# A nanobody against a bacterial GIY-YIG nuclease family protein

The site on this bacterial GIY-YIG nuclease family protein posed a problem of mixed chemistry. Across loops and helices, leucines, alanines and prolines lay among acidic and basic side chains, so a binder had to cover nonpolar surface without stranding a charge. However plausible they look, all structures and binding effects described here were computed, not measured.

Target sequence: MTPATPPEGLRRALAHAGLEAALPGPGDLDLLPGTAGAYALILNLEHGVRVDRPPSAAGTLPEGWYVYAGSARGPGGIRARLARHFRTEKRPHWHIDQLTCAPGVRLWGSPAPDIRECDLVAKMSRLESFRTALPGFGSSDCRTCKGHLLVWEAKAGPSAAVRGI

Starting nanobody, 118 residues: QVQLQESGGGLVQAGGSLRLSCAASAASFSINLMGWYRQAPGKERAAAAAATSLGLLLAADSVKGRFTISRDNAKNTVYLQMNSLKPEDTAVYYCAAGVLGSGYFEYWGQGTQVTVSS

Co-folded model of the target and the binder:
């Protein structure tokens, strides 16, 4: 059985938002920047996942493809943060851990050190194939984004089509 | 398919420099990521550096400050400038290229030997 990989349409949408680095999972962590910056997690949910925290952004995420935008500011920067996300056995700390620790969730990480987290979300949200998955999730410090967890939907049109234009 | 053609390997004394080149020919695919991997005798292949088509440059800690990757998108060519070479840099250096997704480089060169003598 071949492991799932991000669909071609999702990959094209990510590239349109400036996310071109393929992180081949944890095996190439040494390439990741050790400096602060934004990043994206690409998540494949094989099963529905219940998200309870924060209560203001709770809900059940159906199976599918998701993209989460985050920032790393601590020691080890983007590399350390993505390395932690790839570990499945860890004490929950971040709200996104509800997804990264869930059974049947597969992860890819993309560094985005030259893009602000909110700008990354804005670029993806302009595309018709992306929709906010959980309003308010991951966006407590942002006044313009509906949420920093997006669901990718392959239902119609070109994968990089921009909304309302 | 993508074909990768490497050049620039060879023998050099410690402290010296080499510049590797790798040109990709790709009839129908955008090459989003190009990079260099190396495999020292008895060791697993490991990433050294990579560059995206939008100008993000990545390097492993073991080579930062000594190796510089650059990329010419018009030629689909990536370069690795290797300075202050050490005997531990002795390895076969492989060019690699990928399209978005999958989590792996899909295309690999045949490799070029770099030997750093003390």
């Amino acid at each position: 059985m071949t492991p799932a990989t991000p669909p071609e349409g999702l990959r094209r949408a990510l590239a349109h938002a400036g996310l071109e680095a393929a992180l081949p999972g944890p095996g190439d962590l040494d390439l990741l920047p050790g400096t602060a910056g934004a990043y994206a997690l690409i998540l494949n949910l094989e099963h529905g996942v219940r998200v309870d925290r924060p209560p203001s952004a709770a809900g059940t995420l159906p199976e599918g493809w998701y993209v989460y935008a985050g920032s790393a500011r601590g020691p080890g920067g983007i590399r350390a943060r993505l390395a932690r996300h790839f570990r499945t056995e860890k004490r929950p700390h971040w709200h996104i851990d509800q997804l990264t620790c869930a059974p049947g969730v597969r992860l890819w990480g993309s560094p985005a050190p030259d893009i602000r987290e909110c700008d990354l979300v804005a670029k993806m949200s302009r595309l018709e194939s992306f929709r906010t998955a959980l309003p308010g999730f991951g966006s407590s410090d942002c006044r313009t984004c509906k949420g920093h967890l997006l669901v990718w939907e392959a239902k119609a049109g070109p994968s990089a089509a921009v909304r309302g234009i | 398919q993508v074909q990768l053609q490497e050049s620039g390997g060879g023998l050099v004394q410690a402290g010296g420099s080499l510049r590797l080149s790798c040109a990709a020919s790709a009839a129908s695919f955008s090459i989003n990521l190009m990079g260099w991997y190396r495999q020292a005798p008895g060791k697993e292949r490991a990433a050294a550096a990579a560059a995206t088509s939008l100008g993000l440059l990545l390097a492993a800690d073991s080579v930062k400050g000594r190796f510089t990757i650059s990329r010419d998108n018009a030629k689909n060519t990536v370069y690795l400038q290797m300075n202050s070479l050490k005997p531990e840099d002795t390895a076969v250096y492989y060019c690699a290229a990928g399209v978005l997704g999958s989590g792996y480089f899909e295309y690999w060169g045949q490799g070029t030997q770099v030997t750093v003598s003390s």

Numbering runs sequentially along each chain and follows no antibody scheme. In the starting model, binder Asn32, Thr52, Ser53 and Leu54 gathered around target Glu20, while binder Ala47 and Leu58 covered target Leu31. From the framework, Tyr37 hydrogen-bonded to target Asp28, and Asp61 formed a salt bridge with target Arg79. In CDR3, Leu100 rested on target Arg11.

Each candidate carried binder substitutions made on the working design, the best so far, and was compared with it.

## 1. L33V and L54V

Predicted affinity after L33V and L54V stood about level with that of the working design, which was retained. At CDR1 position 33, either side chain only grazed target Ala22. In CDR2, Leu54 had packed on target Glu20 and made a backbone hydrogen bond to it, whereas Val54 lay against target Ala15 in a shifted pose. Binder Thr52 lost target Ala21, but binder Lys64 moved clear of the like charge on target Arg79. Gains and losses may have cancelled.

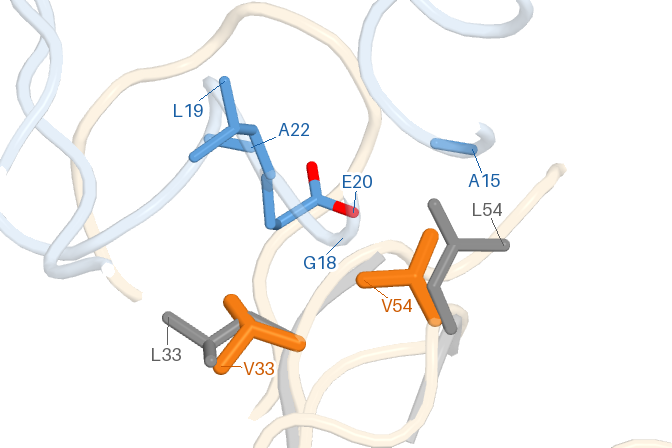
L54V and L33V near target Ala15, Glu20 and Ala22, with the old binder laid onto the new pose, old side chains gray, new ones orange and target residues blue. The close-ups each come from a single predicted structure, whose polar contacts are dashed; some don't hold up in repeat predictions, and the text doesn't count them.

## 2. A50T and L58I

A50T and L58I left the modelled hold on the target far looser, with no dependable binding mode. In CDR2, Ala50 had brushed target Leu31, and Leu58 had packed on target Leu31 and Pro33. Both replacements branch next to the backbone, which may have crowded this nonpolar patch, though their effects could not be separated.

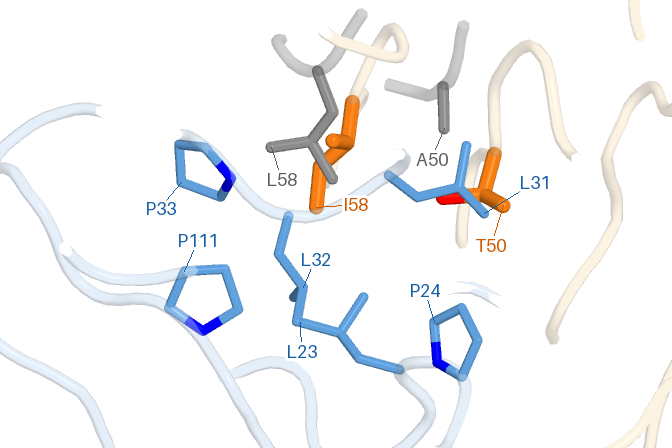
L58I and A50T with target Leu23, Leu31 and Pro33.

## 3. N32D and L58F

With N32D and L58F, the predicted complex seemed much more loosely bound, and its geometry was uncertain. CDR1 Asn32 had lain against target Glu20, where an aspartate would bring two negative charges together. Phenylalanine may also have been too bulky for the place of Leu58 on target Leu31 and Pro33.

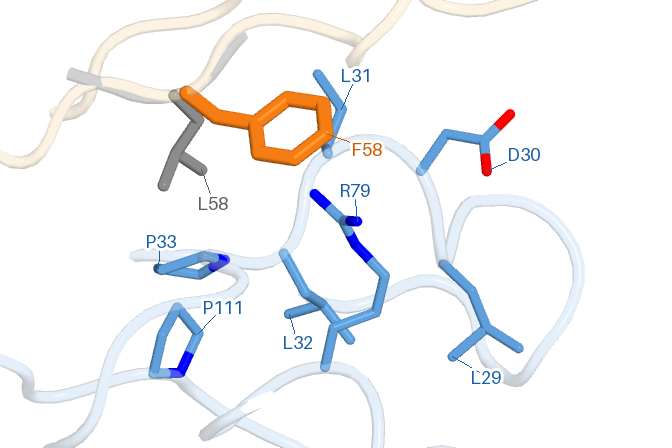
L58F near target Leu31 and Pro33, with the variant laid onto the earlier pose.

## 4. A50V

Computed affinity after A50V fell below that of the working design, and the nanobody could not be placed reliably. Although Ala50 had made only light contact with target Leu31, two extra methyl groups did not help. The gap was probably narrower than that contact suggested.

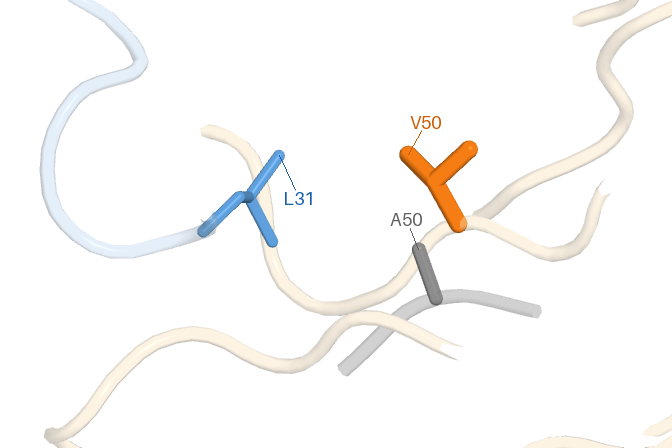
A50V beside target Leu31.

## 5. L100R and G101I

L100R and G101I loosened the predicted grip and left the binding mode unresolved. In CDR3, Leu100 had packed on target Arg11, and Gly101 had skimmed target Arg11 and Ala22. A second arginine there could invite repulsion, while isoleucine would add bulk and restrict the loop's backbone.

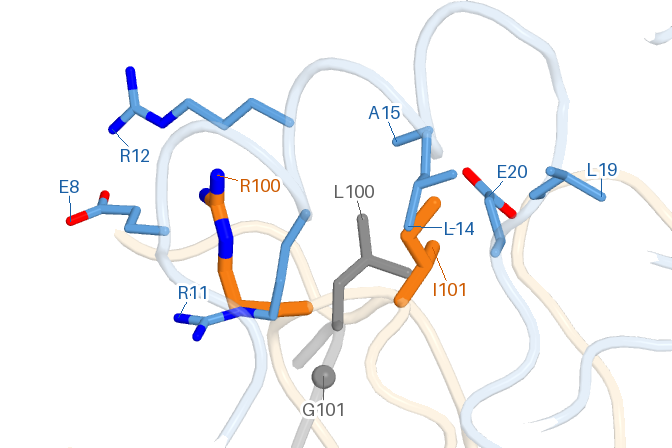
G101I and L100R near target Arg11 and Ala15, with the variant laid onto the earlier pose.

## 6. S53Y and L58I

With S53Y and L58I, the modelled complex appeared far weaker and had no trustworthy arrangement. CDR2 Ser53 had hydrogen-bonded to target Glu20 through both side chain and backbone, a short reach that tyrosine would struggle to reproduce. Isoleucine again altered the shape offered to target Leu31 and Pro33, so either substitution could have been responsible.

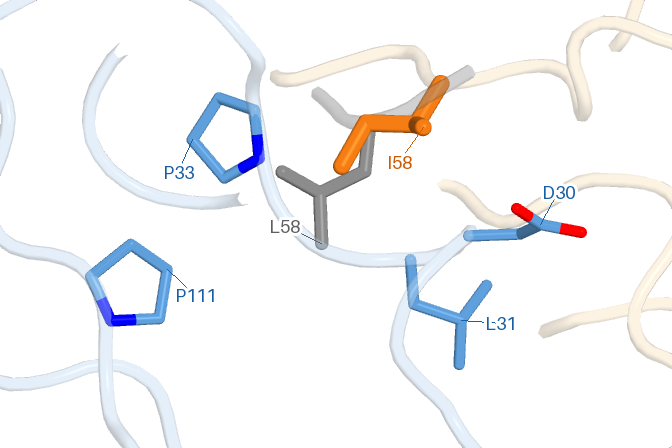
L58I with target Leu31, Pro33 and Pro111.

## 7. L56S

Predicted affinity after L56S dropped far below that of the working design, with no clear placement on the target. CDR2 Leu56 had packed on target Pro113. A small, polar serine would cover little of the proline ring, suggesting that this nonpolar contact helped to seat the starting pose.

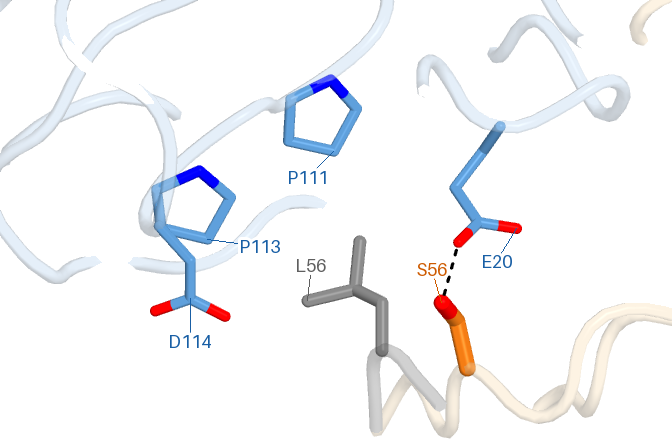
L56S near target Pro111, Pro113 and Asp114.

## 8. L33E

L33E left the computed hold much looser and the pose in doubt. Leu33 had only just reached target Ala22, so lost contact alone seemed a poor explanation. More likely, a carboxylate was costly to bury near target Ala21, Ala22 and Leu23, whose side chains cannot replace the water around it.

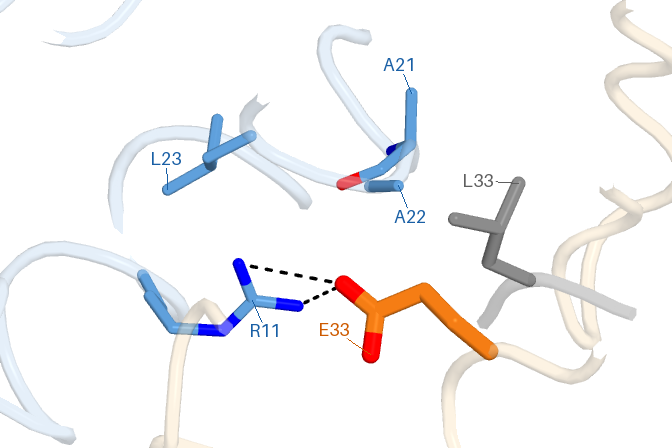
L33E with target Arg11, Ala21, Ala22 and Leu23.

## 9. A59K and V99L

With A59K and V99L, the complex was predicted to be more loosely bound, in no well-defined orientation. CDR2 Ala59 had sat at the fringe of target Asp30 and Leu31, and CDR3 Val99 had made no lasting contact. These sparse contacts did not explain the loss.

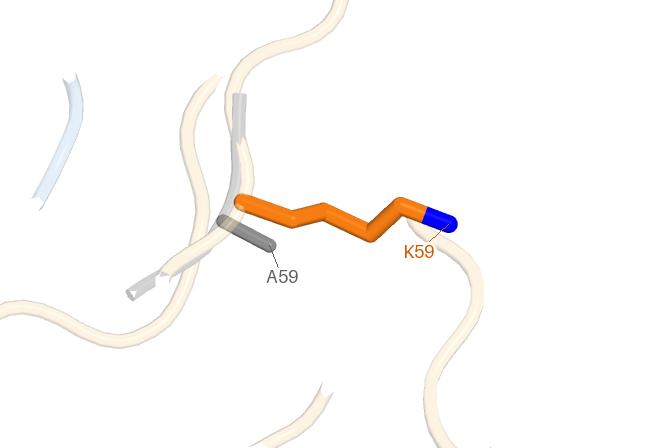
A59K, with no target residue close enough to be drawn.

## 10. L58Y and S102N

Modelled affinity after L58Y and S102N stood well below that of the working design, and no credible pose emerged. Tyrosine put a large ring and a hydroxyl where Leu58 had met target Leu31 and Pro33, plausibly a poor match. CDR3 Ser102 had merely grazed target Pro6 and Arg11, and the contribution of asparagine was unknown.

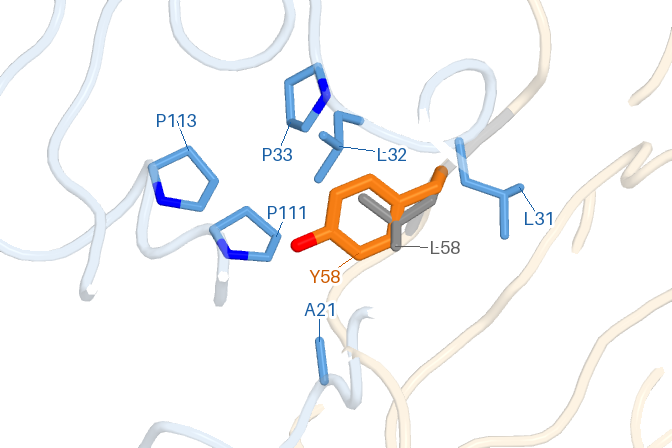
L58Y near target Leu31, Pro33 and Pro111, with the variant laid onto the earlier pose.

## 11. A50W

A50W greatly slackened the predicted hold, leaving the nanobody's position unsettled. Tryptophan demanded far more room beside target Leu31 than alanine had. Its larger penalty compared with valine supported the inference that space, more than hydrophobicity, limited position 50.

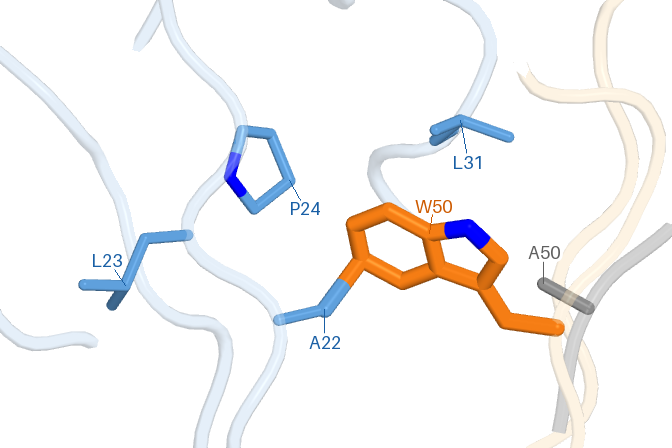
A50W among target Ala22, Leu23, Pro24 and Leu31.

## 12. G101S and S102D

With G101S and S102D, the computed complex seemed less tightly bound, and its structure was unreliable. Both original CDR3 residues had lightly touched target Arg11. Aspartate might have paired with that arginine, but no net benefit appeared. Losing glycine's backbone freedom was one possible cause.

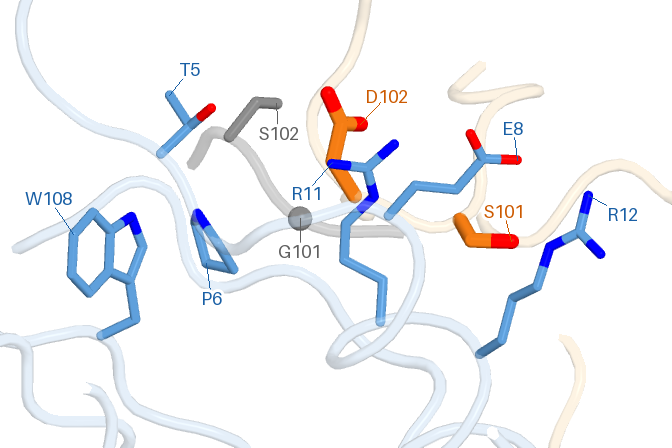
S102D and G101S near target Thr5, Pro6 and Arg11, with the variant laid onto the earlier pose.

## 13. N32L

Predicted affinity after N32L was lower than the working design's, without a convincing binding mode. Leucine is close to asparagine in size but cannot donate a side-chain hydrogen bond. The carboxylate of target Glu20 probably preferred a neutral, polar neighbor.

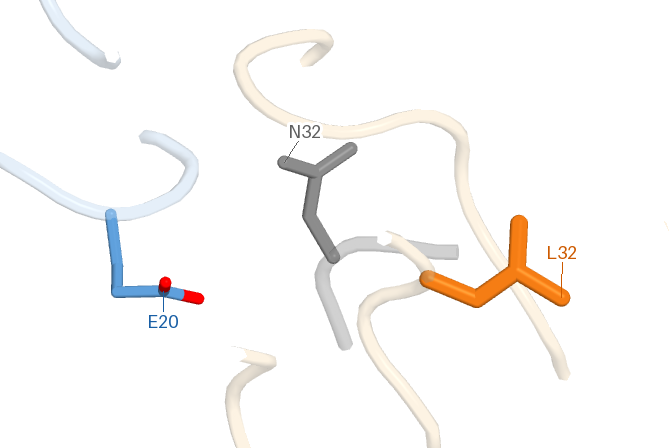
N32L beside target Glu20.

## 14. S53N

S53N weakened the modelled grip and made the pose uncertain. Asparagine can still donate hydrogen bonds, but it reaches farther than serine. In a pose where Ser53 bonded closely to target Glu20, that extra length may have spoiled the geometry.

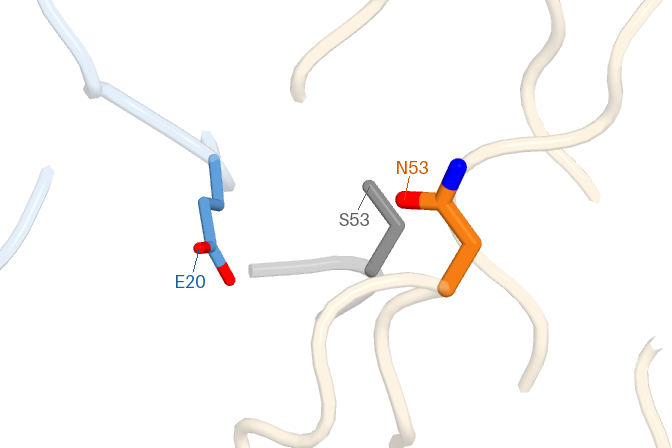
S53N beside target Glu20.

## 15. L58I and S102H

With L58I and S102H, the predicted complex looked far looser and could not be modelled with assurance. Histidine added bulk where Ser102 had brushed target Pro6 and Arg11. L58I had now accompanied large losses with three different partners, casting suspicion on its fit against target Leu31 and Pro33, although it had not been tested alone.

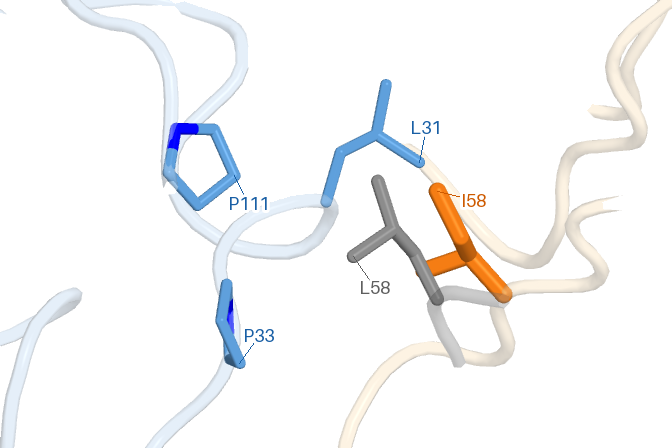
L58I against target Leu31, Pro33 and Pro111.

## 16. G98K and S102P

Computed affinity after G98K and S102P rose far above that of the working design, and this candidate took its place. CDR3 Gly98 had made no lasting contact, whereas Lys98 formed a salt bridge with target Asp28. Pro102 exchanged serine's light touch on target Pro6 and Arg11 for a backbone hydrogen bond to target Thr5.

The pose shifted: binder Gly101 also bonded to target Thr5 through the backbone, and binder Leu100 gained packing on target Thr5 and Pro6, while binder Thr52 lost target Ala21. Lysine plausibly supplied a complementary charge as proline stiffened the loop, but neither could be credited alone.

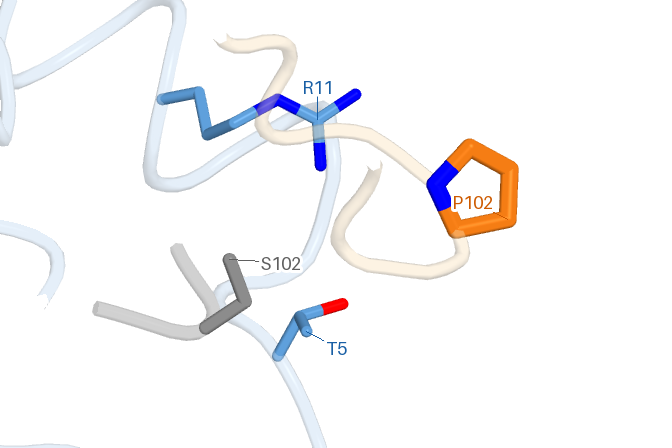
S102P near target Thr5 and Arg11, with the old binder laid onto the new pose.

## 17. L54V

L54V tightened the predicted hold and was carried forward alongside G98K and S102P. Leu54 had by now spread over target Ala15, Gly18, Leu19 and Glu20, and the shorter valine kept only Ala15 and Gly18. Binder Ser53 lost its hydrogen bond to target Glu20, but binder Leu58 gained packing on target Leu23. A smaller side chain may have let CDR2 settle better. The same substitution had brought no net gain in candidate 1, where it came with L33V and the original CDR3.

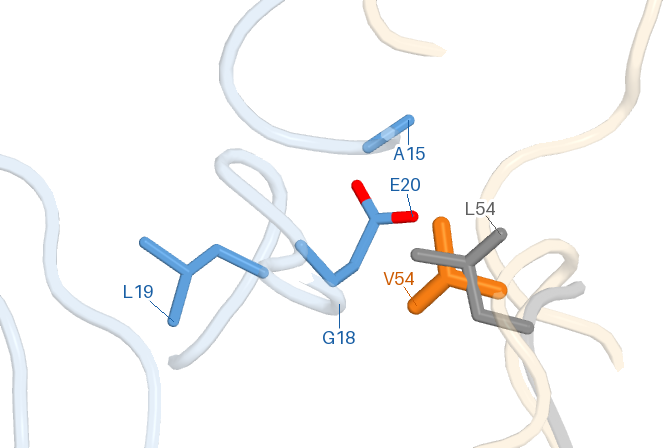
L54V with target Ala15, Gly18, Leu19 and Glu20.

## 18. S53N

With S53N, the modelled complex seemed about as tightly bound as before, and the working design stayed unchanged. Serine and asparagine alike made only slight contact with target Glu20. The penalty seen in candidate 14 had probably disappeared because position 53 no longer had a hydrogen bond to protect.

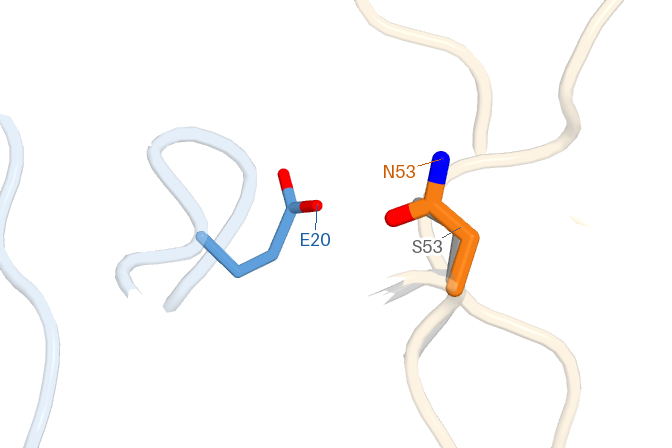
S53N near target Glu20.

## The final design and what the target favored

The best design was candidate 17, carrying L54V, G98K and S102P. It was predicted to bind far better than the starting nanobody, through a confidently modelled interface.

Final sequence: QVQLQESGGGLVQAGGSLRLSCAASAASFSINLMGWYRQAPGKERAAAAAATSVGLLLAADSVKGRFTISRDNAKNTVYLQMNSLKPEDTAVYYCAAKVLGPGYFEYWGQGTQVTVSS

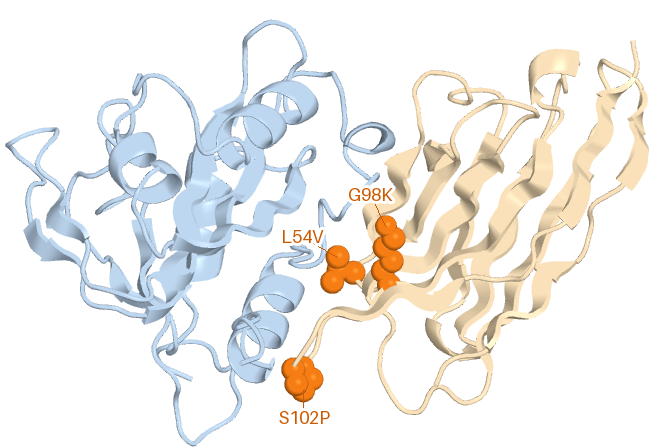
The final complex, with the target pale blue, the binder pale orange and side chains that differ from the start as orange spheres.

The predictions favored a CDR3 that paired a positive charge with nonpolar packing and backbone hydrogen bonds. Lys98 met target Asp28 and the backbone of target Pro26, while binder Tyr37 also bonded to Asp28. Leu100 covered target Thr5, Pro6, Arg11, Ala21 and Ala22, and Gly101 and Pro102 presented their backbone to target Thr5.

The nonpolar patch at target Leu23 and Leu31 favored closely fitted aliphatic side chains, namely leucine at binder positions 33 and 58 and alanine at 47 and 50. Compact Val54 suited target Ala15 and Gly18. Target Glu20 favored a neutral hydrogen-bond donor at binder position 32, while target Arg79 paired with binder Asp61, although the like charge of binder Lys64 remained nearby.

The predictions argued against enlarging binder Ala50, putting an acid at position 33, making position 32 nonpolar and, at least in the starting pose, trading Leu56 for serine. Replacing Leu58, Leu100 or Gly101, or placing an acid at 32, also looked unfavorable, though only in paired substitutions. Position 53 appeared sensitive while it bonded to target Glu20 and tolerated asparagine once that bond was gone.